Student: What surface does this nanobody cover on its target, a glyoxalase-like domain-containing protein from Actinomycetes?

The target sequence is MATPWTLGCDAQDPQRQATFWAAALGYVREPGFEEPDAASIVDPDGVGPAIGWLRVPEAKSAKNRIHLDIRVAGEPPWDWPVRAGLIRAKVEQLRGLGASTVREEAYTDEEGRSILGHVVMQDPEGNEFCVA

The starting binder is QVQLVESGGGLVQPGGSLRLSCAASGSIRYWNSMGWYRQAPGEQRESVASMGMDGSTNYADSVKGRFTISRDNAKNTVALQMNSLKPEDTAVYYCHALRQFSGFRKEYWGQGTQVTVSS

The two are predicted to dock like this:
Amino acid sequence: MATPWTLGCDAQDPQRQATFWAAALGYVREPGFEEPDAASIVDPDGVGPAIGWLRVPEAKSAKNRIHLDIRVAGEPPWDWPVRAGLIRAKVEQLRGLGASTVREEAYTDEEGRSILGHVVMQDPEGNEFCVA
Amino acid sequence: QVQLVESGGGLVQPGGSLRLSCAASGSIRYWNSMGWYRQAPGEQRESVASMGMDGSTNYADSVKGRFTISRDNAKNTVALQMNSLKPEDTAVYYCHALRQFSGFRKEYWGQGTQVTVSS
């Protein structure tokens, strides 16, 4: 019986951000929510929280304190090459939608080998997030 | 734009019942509150019943025990069941909703539906 919550964000272009994040998360625009200075996306299955953006004039100037992690490779135990493929495919999709890659982070497997851990990206307005 | 459309008003005898319905053009599950106000001629608009996001309800003292607010998130509707109606319940009834997240806050109003309680 957790308290209901939603995520509210600021953006210079709420519509652009909503379009990007809807695609990134498999969300849709909130039906009937059509505001010039705000945008809202919802989980079409009704499970996850709504996410909204309010138009502000300020650009991002510092690293964000809250990071979303987009989980595309399921749960452990993983087949590491398959996991890396799923992550890289998502990264390529998001780059096509206007995200940029900041860096790849590596993990160490059971045999001491370096393997893809996750990818740090920025959304179209420069907000950091991870693909894992 | 979000739209709220009321239905179910009409003429009814004292002691009778009516069920008002409010259909929303968008998903209502994320709205901070939905409810009903009413306004009689020459009077100020007053809150009748409201329901919060968590399902909590509030009623005006004058309608407690007689009116019941409910919602159906799948149909995007909120309803007001009005029992034991009295002449003083005669008013235009308005659907009202509050949508709020972060710095965004907006109230939405329907056009109203007339309820007349008269013999």

Tutor: It covers several strands and their neighbouring loops, including an acidic stretch where target E30, E34, E35 and D37 flank the aromatic F33. Each chain is numbered sequentially, not by an antibody scheme. All structures and binding effects here are predictions, not experimental findings.

Student: What does F104H, in the binder's CDR3, do in the first trial?

Tutor: It is expected to hurt, so the starting design stays. F104 rests against target F33, E35 and A38, whereas the histidine variant cannot be placed reliably. A more polar ring probably suits this partly hydrophobic patch less well.

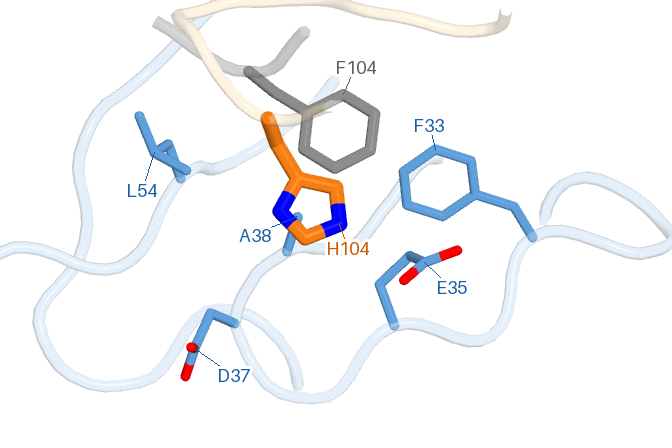
F104H near target F33, E35 and A38, with the old side chain gray, the new one orange and target residues blue. Here and below, any dashes link polar atoms that lie close in one sampled model; the discussion ignores those that don't recur across predictions.

Student: And R99A together with Y108H?

Tutor: This is expected to be a weaker binder than the start, and is dropped. Binder R99 forms a salt bridge with target E30, and binder Y108 hydrogen-bonds to target E35. Alanine cannot pair with a charge and histidine has a shorter reach than tyrosine, but the variant's pose is uncertain and either replacement could be responsible.

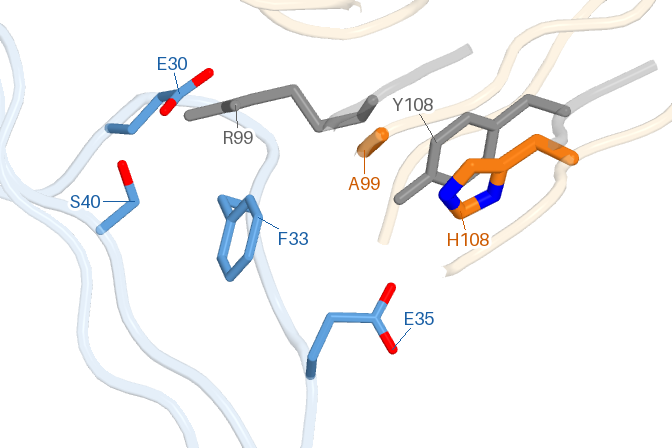
R99A and Y108H with target E30, F33, E35 and S40.

Student: How about S102G with K106R, also in CDR3?

Tutor: The modelled interface improves greatly, making this the best design so far. Serine sits against target G8, while glycine only grazes it, and binder F101 now reaches that residue. Lysine pairs with target E35 alone, while arginine's broader charged group bridges both E35 and D37. Removing the serine side chain may let the loop settle closer, though this trial cannot divide the credit.

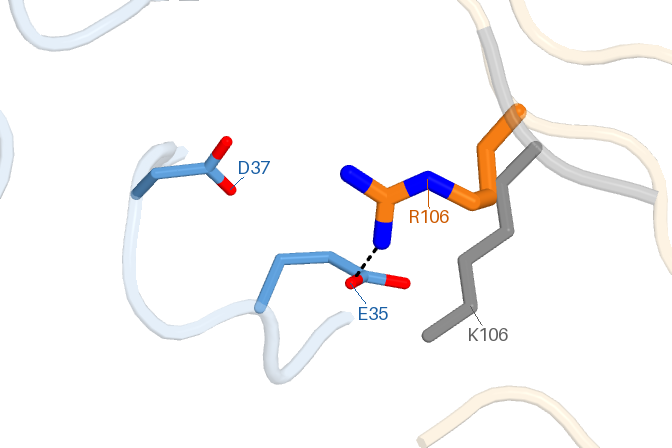
K106R with target E35 and D37.

Student: Building on that, what comes of Y30F and Y108F?

Tutor: The pair is predicted to be damaging, so both tyrosines stay. In CDR1, binder position 30 shifts from target V42 and A50 to E30 and V42. Binder F108 lacks the hydroxyl for bonding to target E35 and finds no lasting contact, and binder R106 loses target D37. The lost polar contacts are a plausible cause.

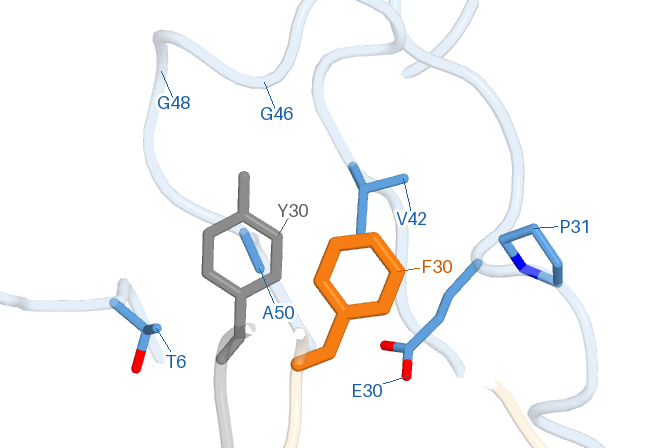
Y30F with target E30, V42 and A50.

Student: What happens with G102Q?

Tutor: The modelled interface deteriorates sharply, and glycine is retained. It lies just within reach of target G8, and with glutamine no dependable pose emerges. There is probably too little room for a long side chain so near the strand.

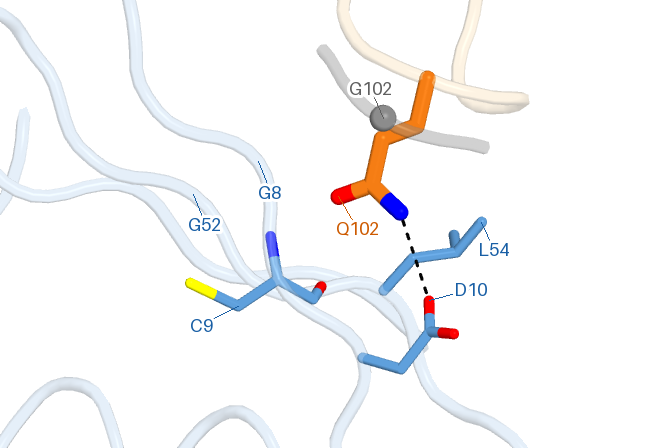
G102Q with target G8, D10, G52 and L54.

Student: What about Y30M with G103D?

Tutor: They are predicted to be tolerated, with no real gain, and are not kept. Methionine holds target A50 but gives up V42. Binder G103 skims target L54, whereas aspartate puts a negative charge near target D10. Meanwhile binder Q1 gains a backbone hydrogen bond with target E34, and binder V2 meets target F33, perhaps offsetting the repulsion.

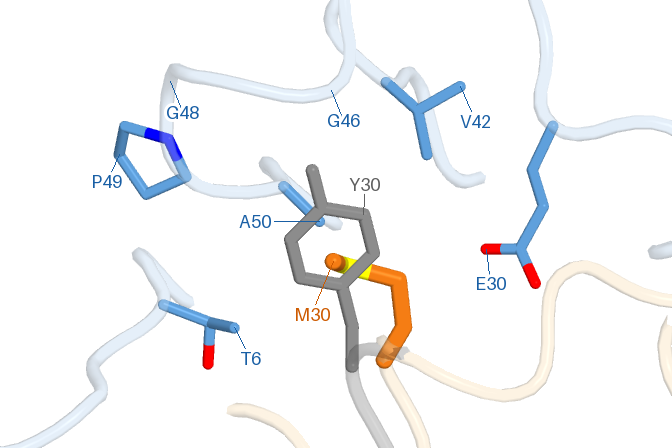
Y30M with target V42, G46 and A50.

Student: And Y30L with G103N, at the same positions?

Tutor: These are expected to help, and both enter the best design so far. Leucine also keeps only target A50, but the neutral asparagine hydrogen-bonds to target D10. The same contacts from binder Q1 and V2 appear, and binder S25 bonds to the backbone of target G32. An amide plausibly suits an acidic neighbour better than another acid does, although neither replacement is tested alone.

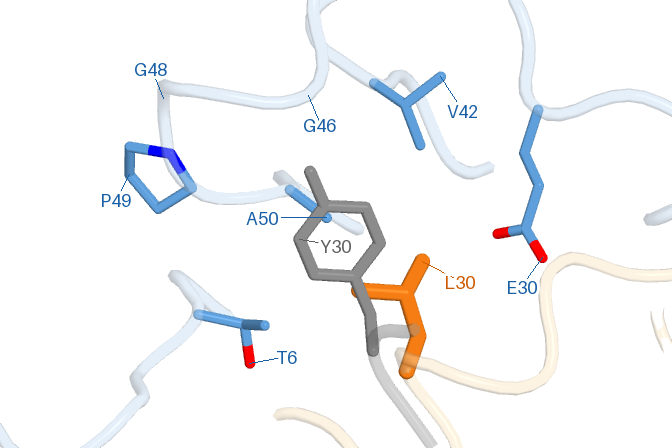
Y30L with target V42, G46 and A50.

Student: What if that leucine is shortened, with L30A?

Tutor: Predicted binding is essentially unchanged, so leucine stays. It leans on target A50, while alanine only brushes V42 and A50. Binder R29, W31 and M53 pick up contacts with target G46, E30 and P4 respectively, and binder N103 loses its bond to target D10. These shifts may cancel out, and neither lost contact seems indispensable.

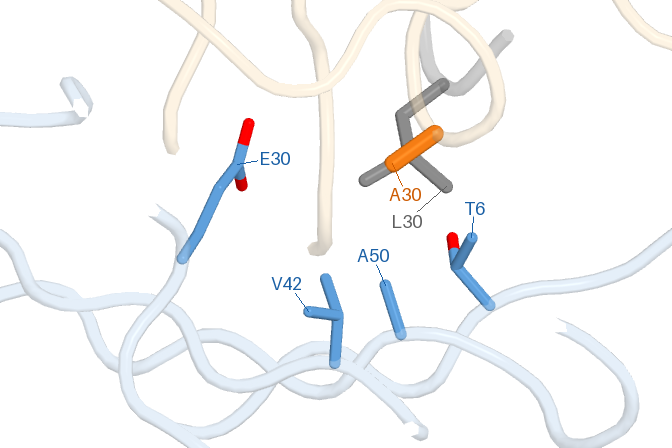
L30A with target T6, E30, V42 and A50.

Student: How does Y108H fare by itself?

Tutor: It is expected to weaken binding and is set aside. Tyrosine lies against target E35 and hydrogen-bonds to it, while histidine makes no stable contact. Binder Q1, V2 and S25 also lose their contacts with target E34, F33 and G32, suggesting that the tyrosine helps hold the framework against this loop.

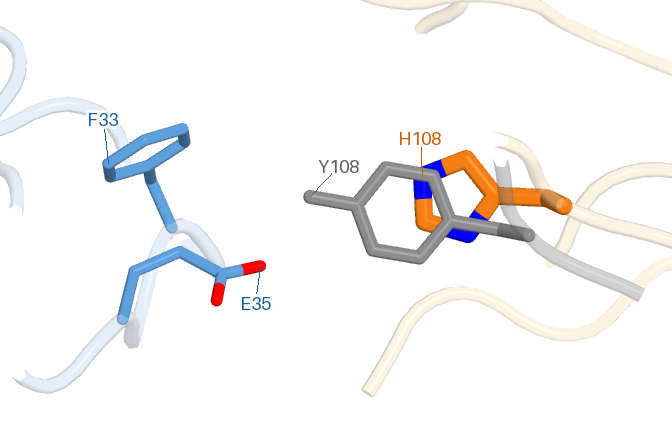
Y108H with target F33 and E35.

Student: What follows from M53F, in CDR2, together with R106K?

Tutor: The modelled interface holds about level, and neither is adopted. Phenylalanine reaches target P4, where methionine has no steady partner. Lysine keeps the salt bridge to target E35 but loses D37. Either the gain balances the loss, or the second salt bridge matters little.

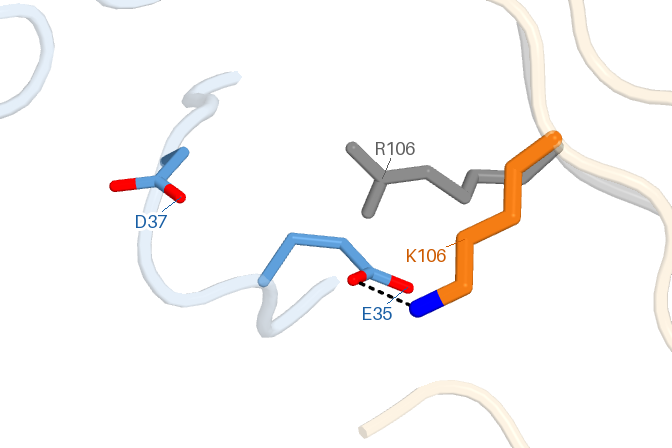
R106K with target E35 and D37.

Student: And G26L with F101G?

Tutor: This pair is predicted to be severely damaging and is discarded. Binder G26 lightly touches target E30, P31 and G32, while binder F101 nestles among target G8, F33, G52 and W53. The variant has no trustworthy placement. Removing the ring probably empties a central contact, though leucine could also crowd the target loop.

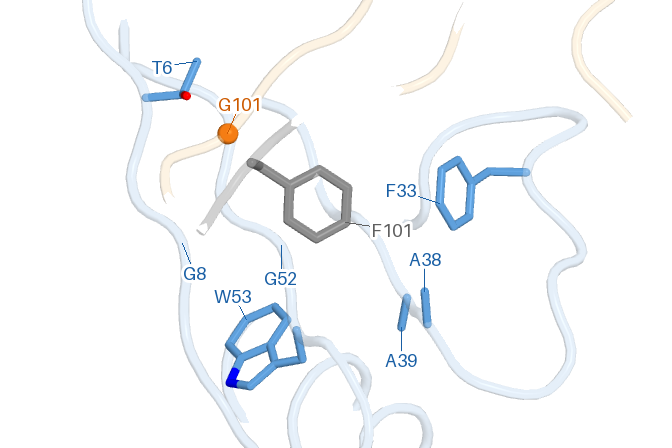
F101G with target G8, F33, G52 and W53.

Student: What does W31F do in CDR1?

Tutor: It is predicted to be advantageous and joins the best design so far. Tryptophan makes only glancing contact with target E30, and phenylalanine has no persistent target contact, so the contacts do not explain the gain.

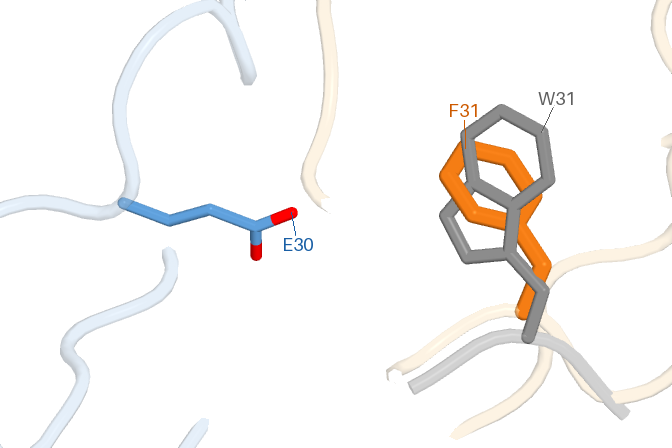
W31F with target E30.

Student: How about R29Q with R106L?

Tutor: A much weaker binder is expected, so both arginines remain. Binder R29 only skirts target V42, D43 and G46, but binder R106 forms salt bridges with target E35 and D37. The variant's pose is unresolved. Putting a hydrocarbon beside two acids seems the likelier problem, though the replacements are not separated.

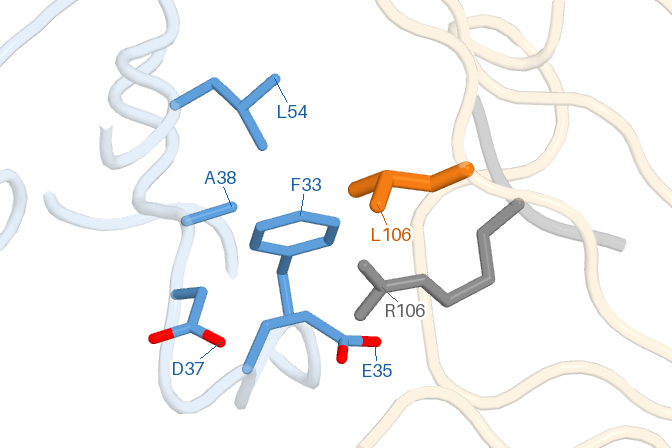
R106L with target F33, E35 and D37.

Student: What is the effect of S27L?

Tutor: The modelled interface improves, and leucine is carried forward. This CDR1 position keeps its backbone hydrogen bond and packing with target E30, and now also lies against target P31 and V42. The larger side chain appears to cover nonpolar surface that serine cannot reach.

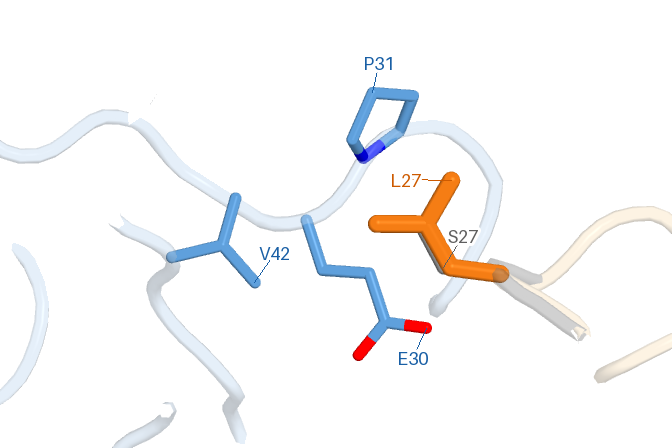
S27L with target E30, P31 and V42.

Student: And F104L?

Tutor: It is predicted to be tolerated without benefit, so phenylalanine stays. The ring contacts target F33, E35, A38 and L54. Leucine retains only L54, while binder L30 gains contact with target E30. Given the earlier histidine result, hydrophobic bulk may matter more here than aromaticity.

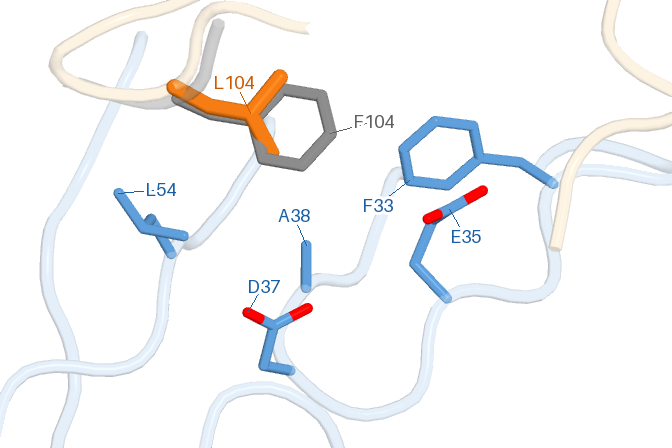
F104L with target F33, E35, A38 and L54.

Student: What about L30I with F104G?

Tutor: They are expected to hurt badly and are not kept. Isoleucine touches target A50 just as leucine does, but glycine reduces the ring's contacts to a faint one with target L54. Binder R99, F101 and N103 lose their links to target S40, G8 and D10 respectively. New contacts, from binder M53 and D54 to target P4 and from binder F101 to target L54, do not compensate. The missing bulk at 104 probably unsettles CDR3, though isoleucine may contribute.

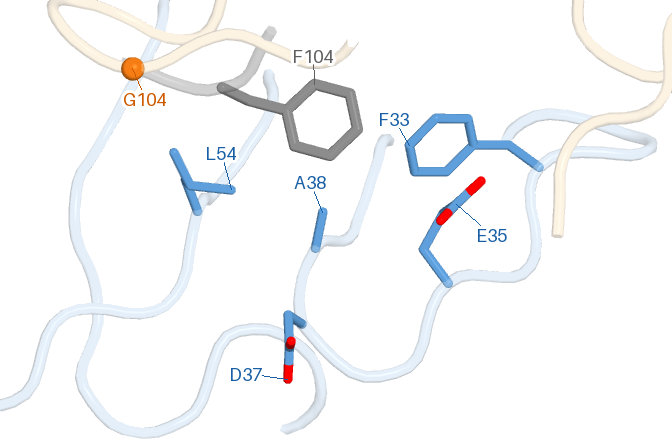
F104G with target F33, E35, A38 and L54.

Student: How does R99F with G102N turn out?

Tutor: The modelled interface deteriorates greatly, leaving the best design so far unchanged. Binder R99 pairs with target E30, lies against F33 and hydrogen-bonds to S40, while binder G102 just grazes target G8. No convincing pose is found for the variant. Phenylalanine cannot supply arginine's polar bonds and asparagine may crowd the strand, so either could explain it.

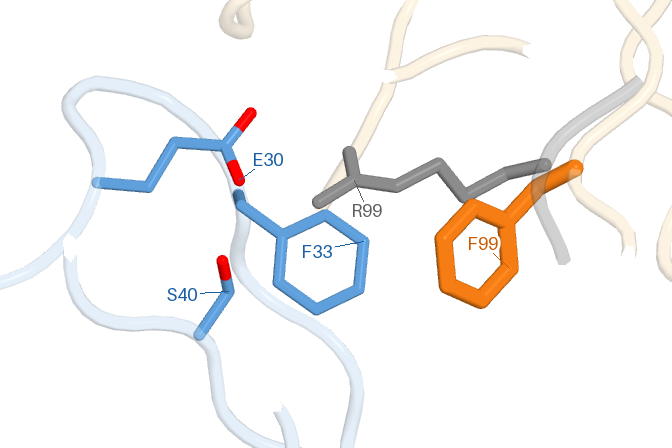
R99F, with the variant laid onto the earlier design's pose, beside target E30, F33 and S40.

Student: What does F101L do?

Tutor: It is predicted to be damaging, and phenylalanine is retained. The ring spans target G8, F33, G52 and W53, while leucine reaches only G52. A broad, flat ring probably fits better over strand surface left open by the target's glycines.

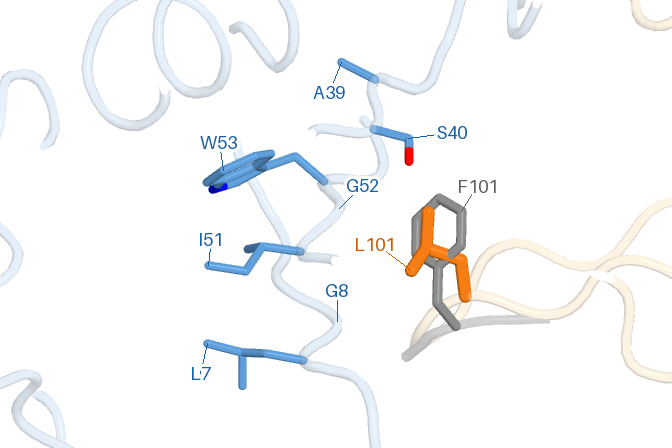
F101L with target G8, G52 and W53.

Student: Which design comes out best overall?

Tutor: The one carrying S27L, Y30L, W31F, S102G, G103N and K106R. It is expected to be a much stronger binder than the start, and its interface is modelled with confidence.

Its sequence is QVQLVESGGGLVQPGGSLRLSCAASGLIRLFNSMGWYRQAPGEQRESVASMGMDGSTNYADSVKGRFTISRDNAKNTVALQMNSLKPEDTAVYYCHALRQFGNFRREYWGQGTQVTVSS

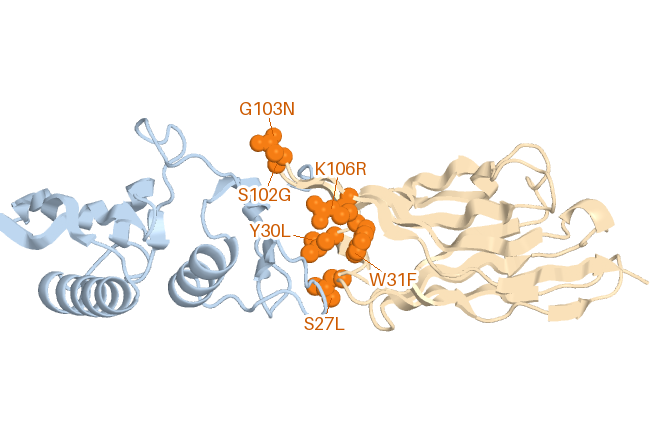
The final complex, with the target pale blue, the binder pale orange and side chains that differ from the start as orange spheres.

Student: So what does this target want from a binder?

Tutor: The predictions favor a CDR3 that combines hydrophobic packing with partners for the target's acids. They prefer an aromatic ring at binder 101, over target G8, F33, G52 and W53, and hydrophobic bulk at binder 104, either phenylalanine or leucine. Binder R99 pairs with target E30, a positive residue at binder 106 meets target E35 (and D37, if arginine), and binder Y108 offers E35 a hydrogen bond. Glycine is favored at binder 102, and asparagine at 103 suits target D10, although the evidence for binder 99, 103 and 106 comes only from paired replacements.

In CDR1, the predictions favor leucine at 27, against target P31 and V42, and phenylalanine over tryptophan at binder 31, while binder 30 is fairly permissive. They argue against larger side chains at 102, shrinking 101, histidine or glycine at 104, replacing the tyrosine at 108, and removing the positive charges that face the acidic loop.